Mutating a nanobody against Probable head completion protein 1

The target is Probable head completion protein 1: MIFSQVTLQVEKTVKKKNGAEDNVIKPITLPAVKQRISQSRLDEFSMIGLGKNVRYELNGIGEMEDLIFNYFLDEKGETFKRTTWERNPKNNKMILEGLVSNGI

The starting nanobody is: QVQLQESGGGLVQAGGSLRLSCTTSGFTSSIYAISWFRQAPGEEREFVGRISSSSGYTRYADSVKGRFTISRDNAKNTFYLQMNSLKTEDTAVYYCAARSTDRIRPYWGQGTQVTVSS

Here is the predicted structure of the unmutated complex.
Amino acid sequence: MIFSQVTLQVEKTVKKKNGAEDNVIKPITLPAVKQRISQSRLDEFSMIGLGKNVRYELNGIGEMEDLIFNYFLDEKGETFKRTTWERNPKNNKMILEGLVSNGI
Amino acid sequence: QVQLQESGGGLVQAGGSLRLSCTTSGFTSSIYAISWFRQAPGEEREFVGRISSSSGYTRYADSVKGRFTISRDNAKNTFYLQMNSLKTEDTAVYYCAARSTDRIRPYWGQGTQVTVSS
Repeated sequence: MIFSQVTLQVEKTVKKKNGAEDNVIKPITLPAVKQRISQSRLDEFSMIGLGKNVRYELNGIGEMEDLIFNYFLDEKGETFKRTTWERNPKNNKMILEGLVSNGI
Repeated sequence: QVQLQESGGGLVQAGGSLRLSCTTSGFTSSIYAISWFRQAPGEEREFVGRISSSSGYTRYADSVKGRFTISRDNAKNTFYLQMNSLKTEDTAVYYCAARSTDRIRPYWGQGTQVTVSS
């Protein structure tokens, strides 16, 4: 069990002074437990050429599954593209998965 | 307004070194990542490396690992790409890009040409 943290780059719409709408990032830093990815899932990723993966488990508070974000940062500030954000029905925790980003 | 300006490009012989600069100005929100990309004529833009501006953690593409180093100066407005052991394959226009919390889309510089001759 590896205790860590992640920063979700949550996307929000805000109004500018001139009344125009803009999309900004409202970062949320949360405790997270880094998990191992099953060998079956790692084999699946390798077969379709996907890169390095991470998996985290977070406590599910409120309507967290409704948060909108495409990227998150690990504890080192490395950028990951989110592939999974869902509530685990067995323990009611959030599952976060991502691939290391080589894009912008 | 918000600007990224690359500089330091030029002509260099294979095996040589070059340092590129990316100067940031006008940002009112936090920059959390600076990335370097490159694009050769007729090719797709290629990731070179990234520095996480809060932690200083760096990551590099395999093609440049061990030869290129990204750093930040004490003035906090400039990021560098130190390129050593240059190869003709490194010839490209080099771009810096910044991610800031003031918007989703990254900011881009205009690019600086690096030409490595044999």

Every structure and effect on binding here is a computed estimate, presumably reasonable but not measured.

1. Does R59N in the binder's CDR2 cost us anything in binding to the target? No, predicted binding holds about level. R59 forms a salt bridge with target E78, rests against V100, and hydrogen-bonds to N102 and the S101 backbone. The shorter, neutral asparagine reaches only E78, touching it and forming a hydrogen bond. The salt bridge therefore seems dispensable, but with no gain the working design keeps R59.

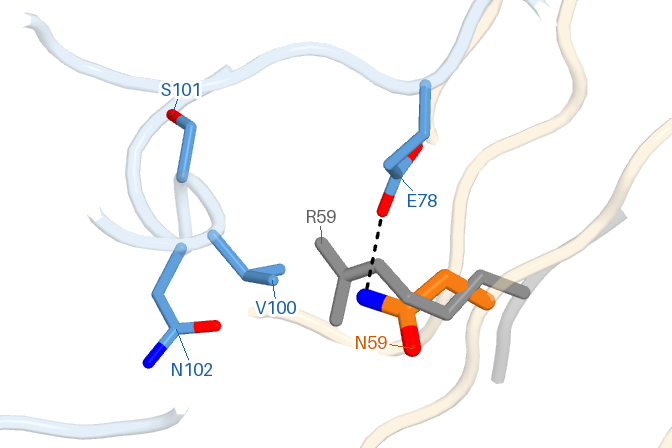
R59N beside target E78, V100, S101 and N102, with the old side chain gray, the new one orange and the target's residues blue. Each close-up shows one of several predicted models, with close polar atoms joined by dashes; the text goes by what most predictions agree on, which may be fewer bonds.

2. Might the I104R variant, altered in CDR3, be expected to bind more poorly? Yes, poorer binding is expected. Binder I104 lies against target E11 and N23, and its backbone hydrogen-bonds to that of N23. Arginine could in principle pair with E11, yet the variant cannot be placed reliably on the target. A compact nonpolar side chain may suit this spot better than a long, charged one.

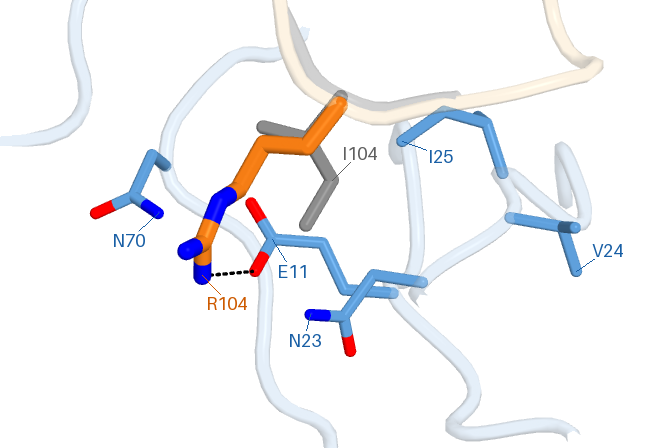
Binder I104R with target E11, N23, V24, I25 and N70.

3. Is the S52W variant predicted to be the better binder here? No, it is predicted to be far worse. In CDR2, S52 sits against target G77 and hydrogen-bonds to its backbone. With tryptophan, no dependable binding arrangement emerges. Glycine lets a partner come very close to the main chain, probably leaving too little room for an indole ring.

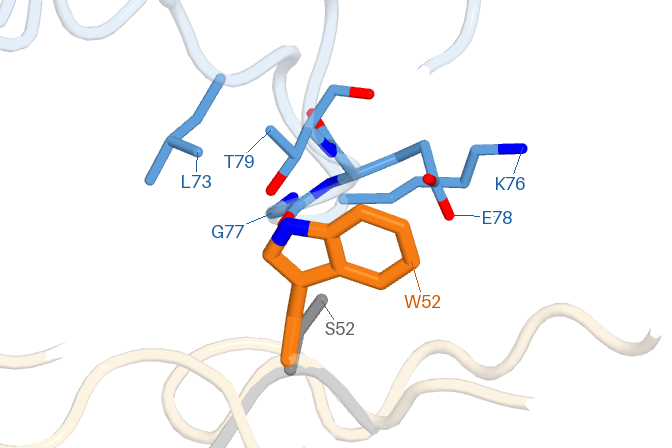
S52W laid onto the earlier design's pose, near target L73, K76, G77, E78 and T79.

4. What consequence does R59K have for binding to the target? Predicted binding becomes much weaker. Lysine keeps the positive charge but lacks the branched guanidinium group of arginine, which engages target E78, S101 and N102, and the modelled complex becomes uncertain. Charge alone appears insufficient. Since asparagine is tolerated while giving up most of those contacts, they do not explain the size of this loss.

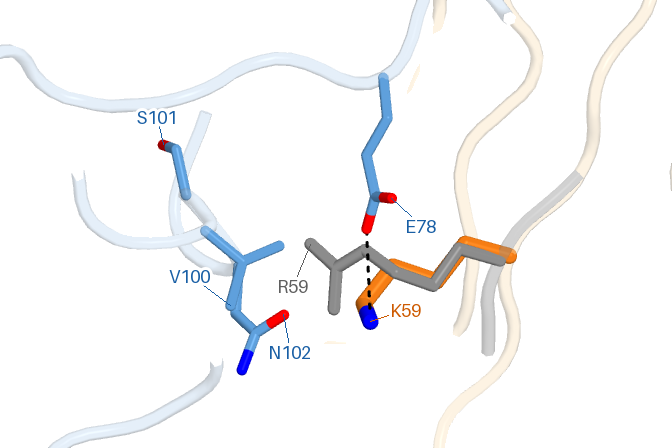
R59K with target E78, V100, S101 and N102.

5. Do Y57K and R99F together cost us any binding? Yes, a great deal is predicted to be lost. Y57 in CDR2 leans on target K76 and E78, while R99 in CDR3 touches the target's terminal I104 and hydrogen-bonds to its backbone. The variant has no convincing placement. Losing either the aromatic surface or the hydrogen-bond donor could be responsible, and the pair does not separate them.

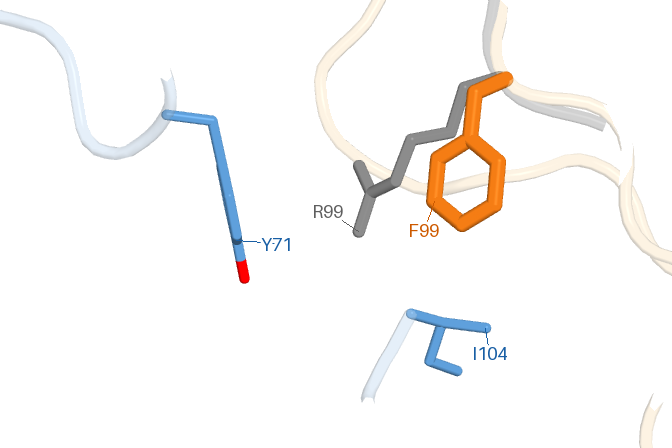
R99F laid onto the earlier design's pose, near target Y71 and I104.

6. Might the R103S variant be expected to bind more poorly? No, it should bind better by prediction, and R103S enters the working design. Arginine and serine alike only graze target N23, V24 and I25 from this CDR3 position, but the neighbouring binder I104 gains contact with target I25. Removing a long side chain that contributes little may let the loop settle against the target strand.

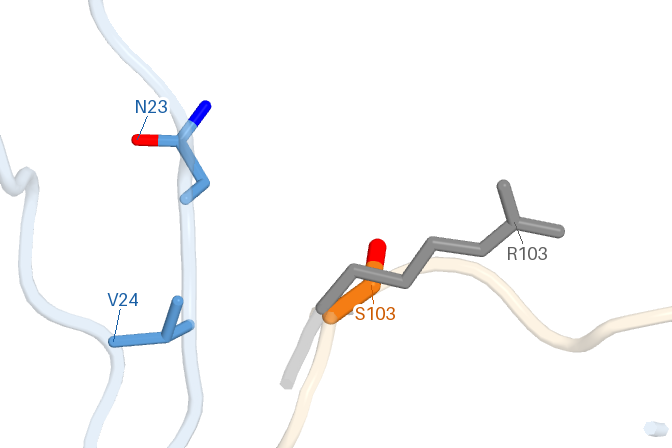
R103S beside target N23 and V24.

7. Is the variant with R59S and I104M predicted to be the better binder? No, it is predicted to be much worse. Serine is too short to reproduce the reach of R59 across target E78, V100, S101 and N102. Methionine puts a flexible chain where the binder's branched I104 meets target E11, N23, V24 and I25. The resulting complex is too uncertain to read, and neither mutation can be blamed alone.

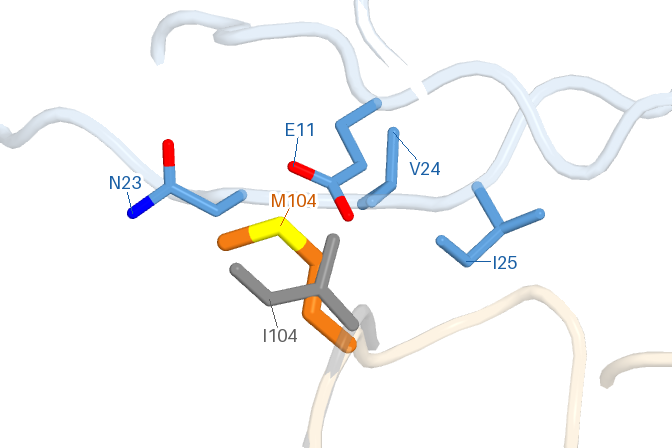
Binder I104M with target E11, N23, V24 and I25.

8. What consequence does S52G have for binding? Modelled binding becomes weaker. Glycine gives up both the hydrogen bond and the close contact that S52 makes with target G77, and binder R59 also stops packing against target E78. Taken with the tryptophan result, this suggests that position 52 needs a small side chain that can still bond to the target backbone.

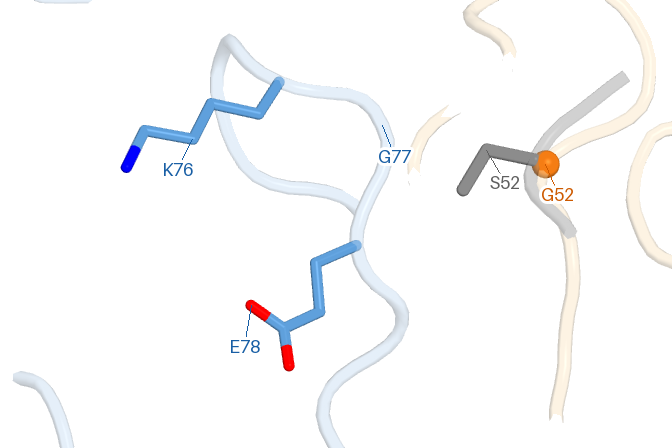
S52G beside target K76, G77 and E78.

9. Does pairing S52T with T58I cost us anything? No, predicted binding improves, and both CDR2 mutations join the working design. T52 keeps a hydroxyl, and with it the same backbone hydrogen bond and close fit at target G77. Position 58 makes no lasting target contact before or after, and binder Y32 loses touch with target L73. These contacts do not explain the gain, which cannot be assigned to either mutation.

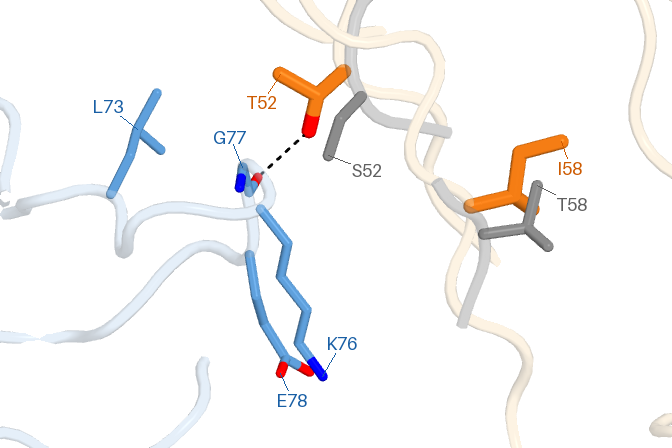
S52T and T58I with target L73, K76, G77 and E78.

10. Might the S100F variant be expected to bind more poorly? Yes, far poorer binding is expected. Binder S100 only brushes target I25, yet phenylalanine here leaves the nanobody without a trustworthy fit. A light contact need not mean spare room: the ring may crowd the interface or distort CDR3 right beside binder T101, which pairs with the target backbone.

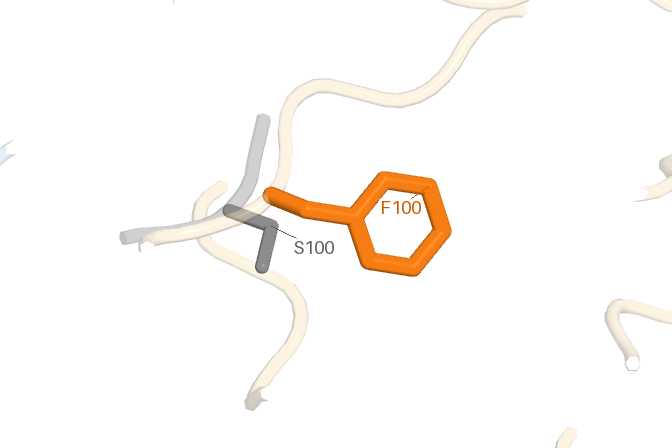
S100F, with no target residue close enough to be drawn.

11. Is the S30P variant predicted to be the better binder? No, it is predicted to be worse. Neither residue keeps up any contact with the target from this CDR1 position, so the interface offers no direct explanation. Proline restricts the backbone and removes an amide hydrogen, which might disturb the shape of the loop.

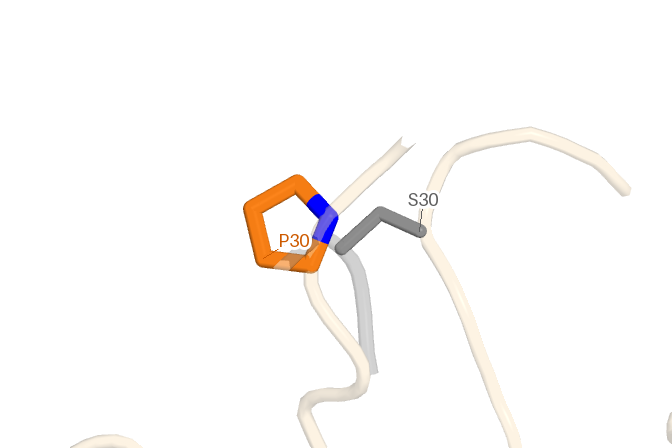
S30P, with no target residue near enough to appear.

12. What consequence do T101F and P106Y have for binding? Computed binding becomes far weaker. Binder T101 pairs backbone to backbone with target I25 and lies against I25 and P27, while binder P106 rests on target I104. With both CDR3 positions made aromatic, the binding geometry is unresolved. Added bulk or the loss of proline's rigidity could matter, but the two mutations are not separated here.

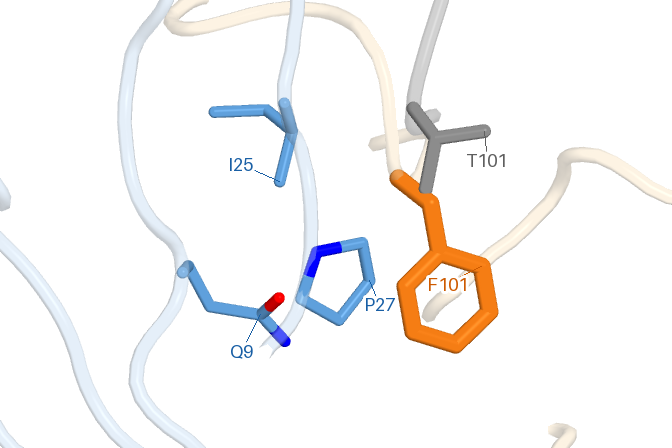
T101F laid onto the earlier design's pose, near target Q9, I25 and P27.

13. Does I104N in the binder cost us anything? Yes, binding is predicted to fall. Asparagine keeps the backbone pairing with target N23, still touches E11 and N23, and even adds a hydrogen bond to E11. However, it loses isoleucine's contacts with target V24 and I25. The new polar bond, which must compete with water, apparently does not repay the lost nonpolar packing.

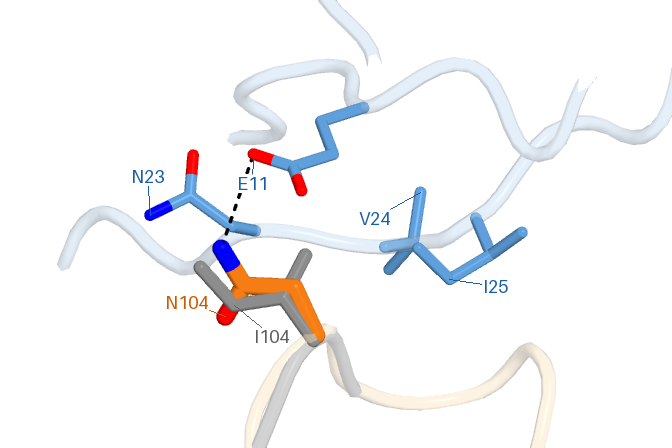
Binder I104N with target E11, N23, V24 and I25.

14. Might the variant with T101F and I104Y be expected to bind more poorly? Yes, weaker binding is expected. Both backbone pairings survive, F101 still meets target I25 and P27, and Y104 meets target E11, N23 and I25, though no longer V24. The rings may fit the strand less snugly, but neither can be singled out. Because F101 can be accommodated here, P106Y plausibly contributes to the larger loss in variant 12.

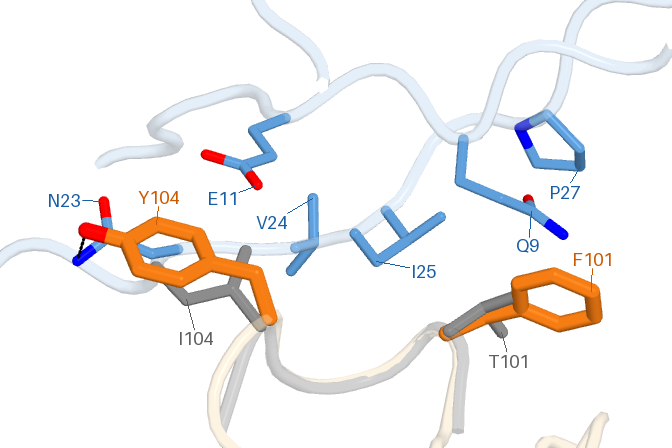
Binder I104Y and T101F with target Q9, E11, N23, V24, I25 and P27.

15. Is the Y57A variant predicted to be the better binder? No, it is predicted to be far worse. In the working design, Y57 covers target K76, G77 and E78 and hydrogen-bonds to E78. Alanine maintains none of this, and binder R50 also loses contact with target T79. This single mutation points to the tyrosine as a major anchor, although it does not distinguish the ring's contribution from the hydroxyl's.

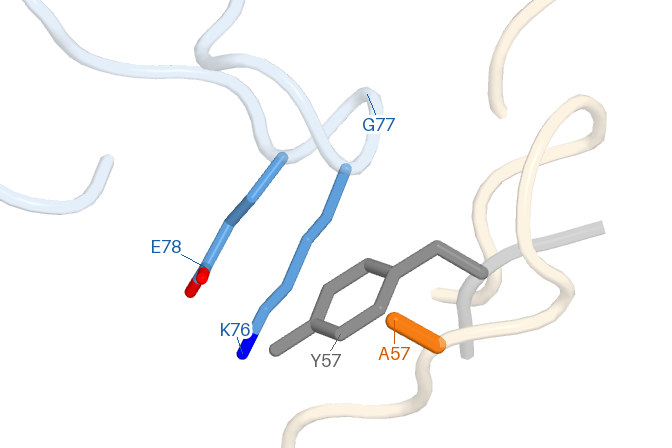
Y57A beside target K76, G77 and E78.

16. What consequence does S55Q in CDR2 have for binding? Predicted binding becomes weaker. S55 hydrogen-bonds to the backbone of target K76, whereas glutamine merely leans on that residue. The hydrogen bonds from binder T52 to target G77 and binder Y57 to target E78 also disappear. Binder R50 trades its contact with target T79 for a salt bridge to E78, and binder Y32 regains target L73. The longer side chain probably unsettles a closely fitted set of hydrogen bonds.

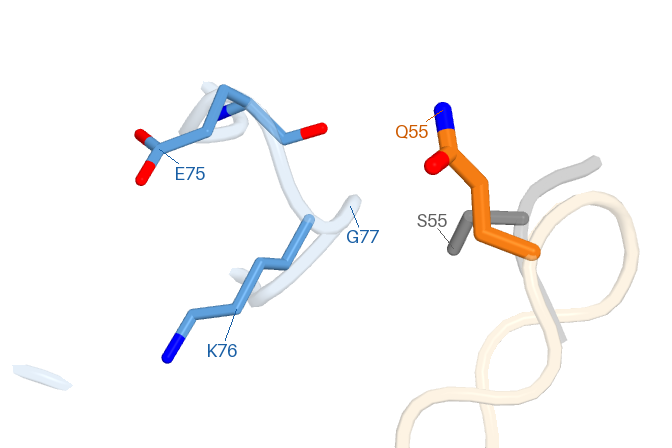
S55Q beside target E75, K76 and G77.

17. Do S30G and Y32F in CDR1 cost us anything? No, predicted binding stays about the same, and neither is carried forward. Position 30 still has no stable target contact. F32 keeps tyrosine's contact with target Q9 and adds I25, while binder R99 loses touch with target Y71. The tyrosine hydroxyl looks unnecessary, although the two mutations could be offsetting each other.

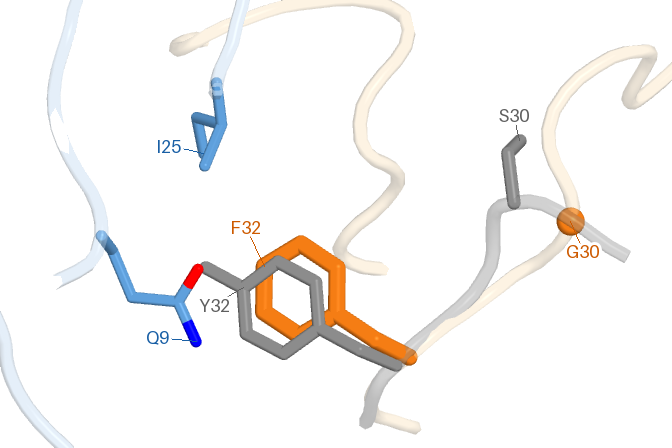
Y32F and S30G with target Q9 and I25.

18. Might the Y32L variant be expected to bind more poorly? No, better binding is expected, and Y32L joins the working design. Leucine lies against target I25 instead of Q9, and Q9 now hydrogen-bonds with binder R99. Binder R50 gains a salt bridge to target E78 and a hydrogen bond to T79. In exchange, binder T52 no longer packs against target G77, and binder R59 and R99 lose their bonds to the backbones of target S101 and I104, respectively. Phenylalanine also reaches I25, so the benefit may come from the smaller leucine letting its neighbours rearrange.

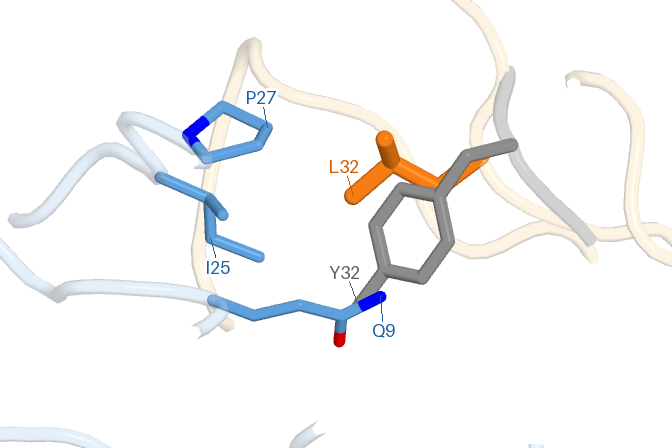
Y32L with target Q9, I25 and P27.

The best design overall carries Y32L, S52T, T58I and R103S. It is predicted to bind far better than the starting nanobody, and its interface is modelled with confidence.

Its sequence is: QVQLQESGGGLVQAGGSLRLSCTTSGFTSSILAISWFRQAPGEEREFVGRITSSSGYIRYADSVKGRFTISRDNAKNTFYLQMNSLKTEDTAVYYCAARSTDSIRPYWGQGTQVTVSS

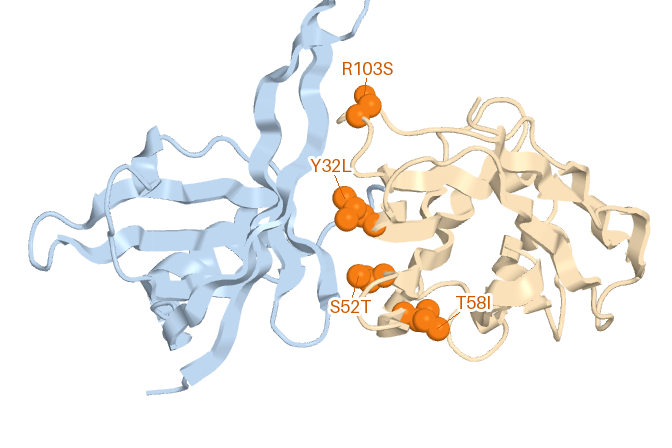
The whole final complex, with the target pale blue, the binder pale orange and the side chains that differ from the start as orange spheres.

The predictions favor a binder whose CDR2 fits closely around target K76 to T79. That means tyrosine at binder position 57, small hydroxyl-bearing residues at 52 and 55 to bond with the target backbone, and, in the final model, R50 engaging target E78 and T79. Binder position 59 accepts arginine or asparagine, but lysine is a poor substitute.

Along the target strand from D22 to P27, the favored design pairs backbones through binder T101 and I104, with isoleucine preferred over the polar replacements tried. Serine is favored over arginine at binder position 103, leucine at 32 meets target I25, and binder R105 forms a salt bridge with target D22. The target's tail, N102 to I104, is cradled by binder F37, F47, A97, R99, P106 and W108, a largely nonpolar group whose members are not tested singly.

The predictions argue against bulky residues at binder positions 52 and 100, a longer side chain at 55, proline at 30, and stripping the side chain from 52 or 57. With less certainty, since these mutations come in pairs, they also discourage aromatic rings at 99, 101, 104 and 106.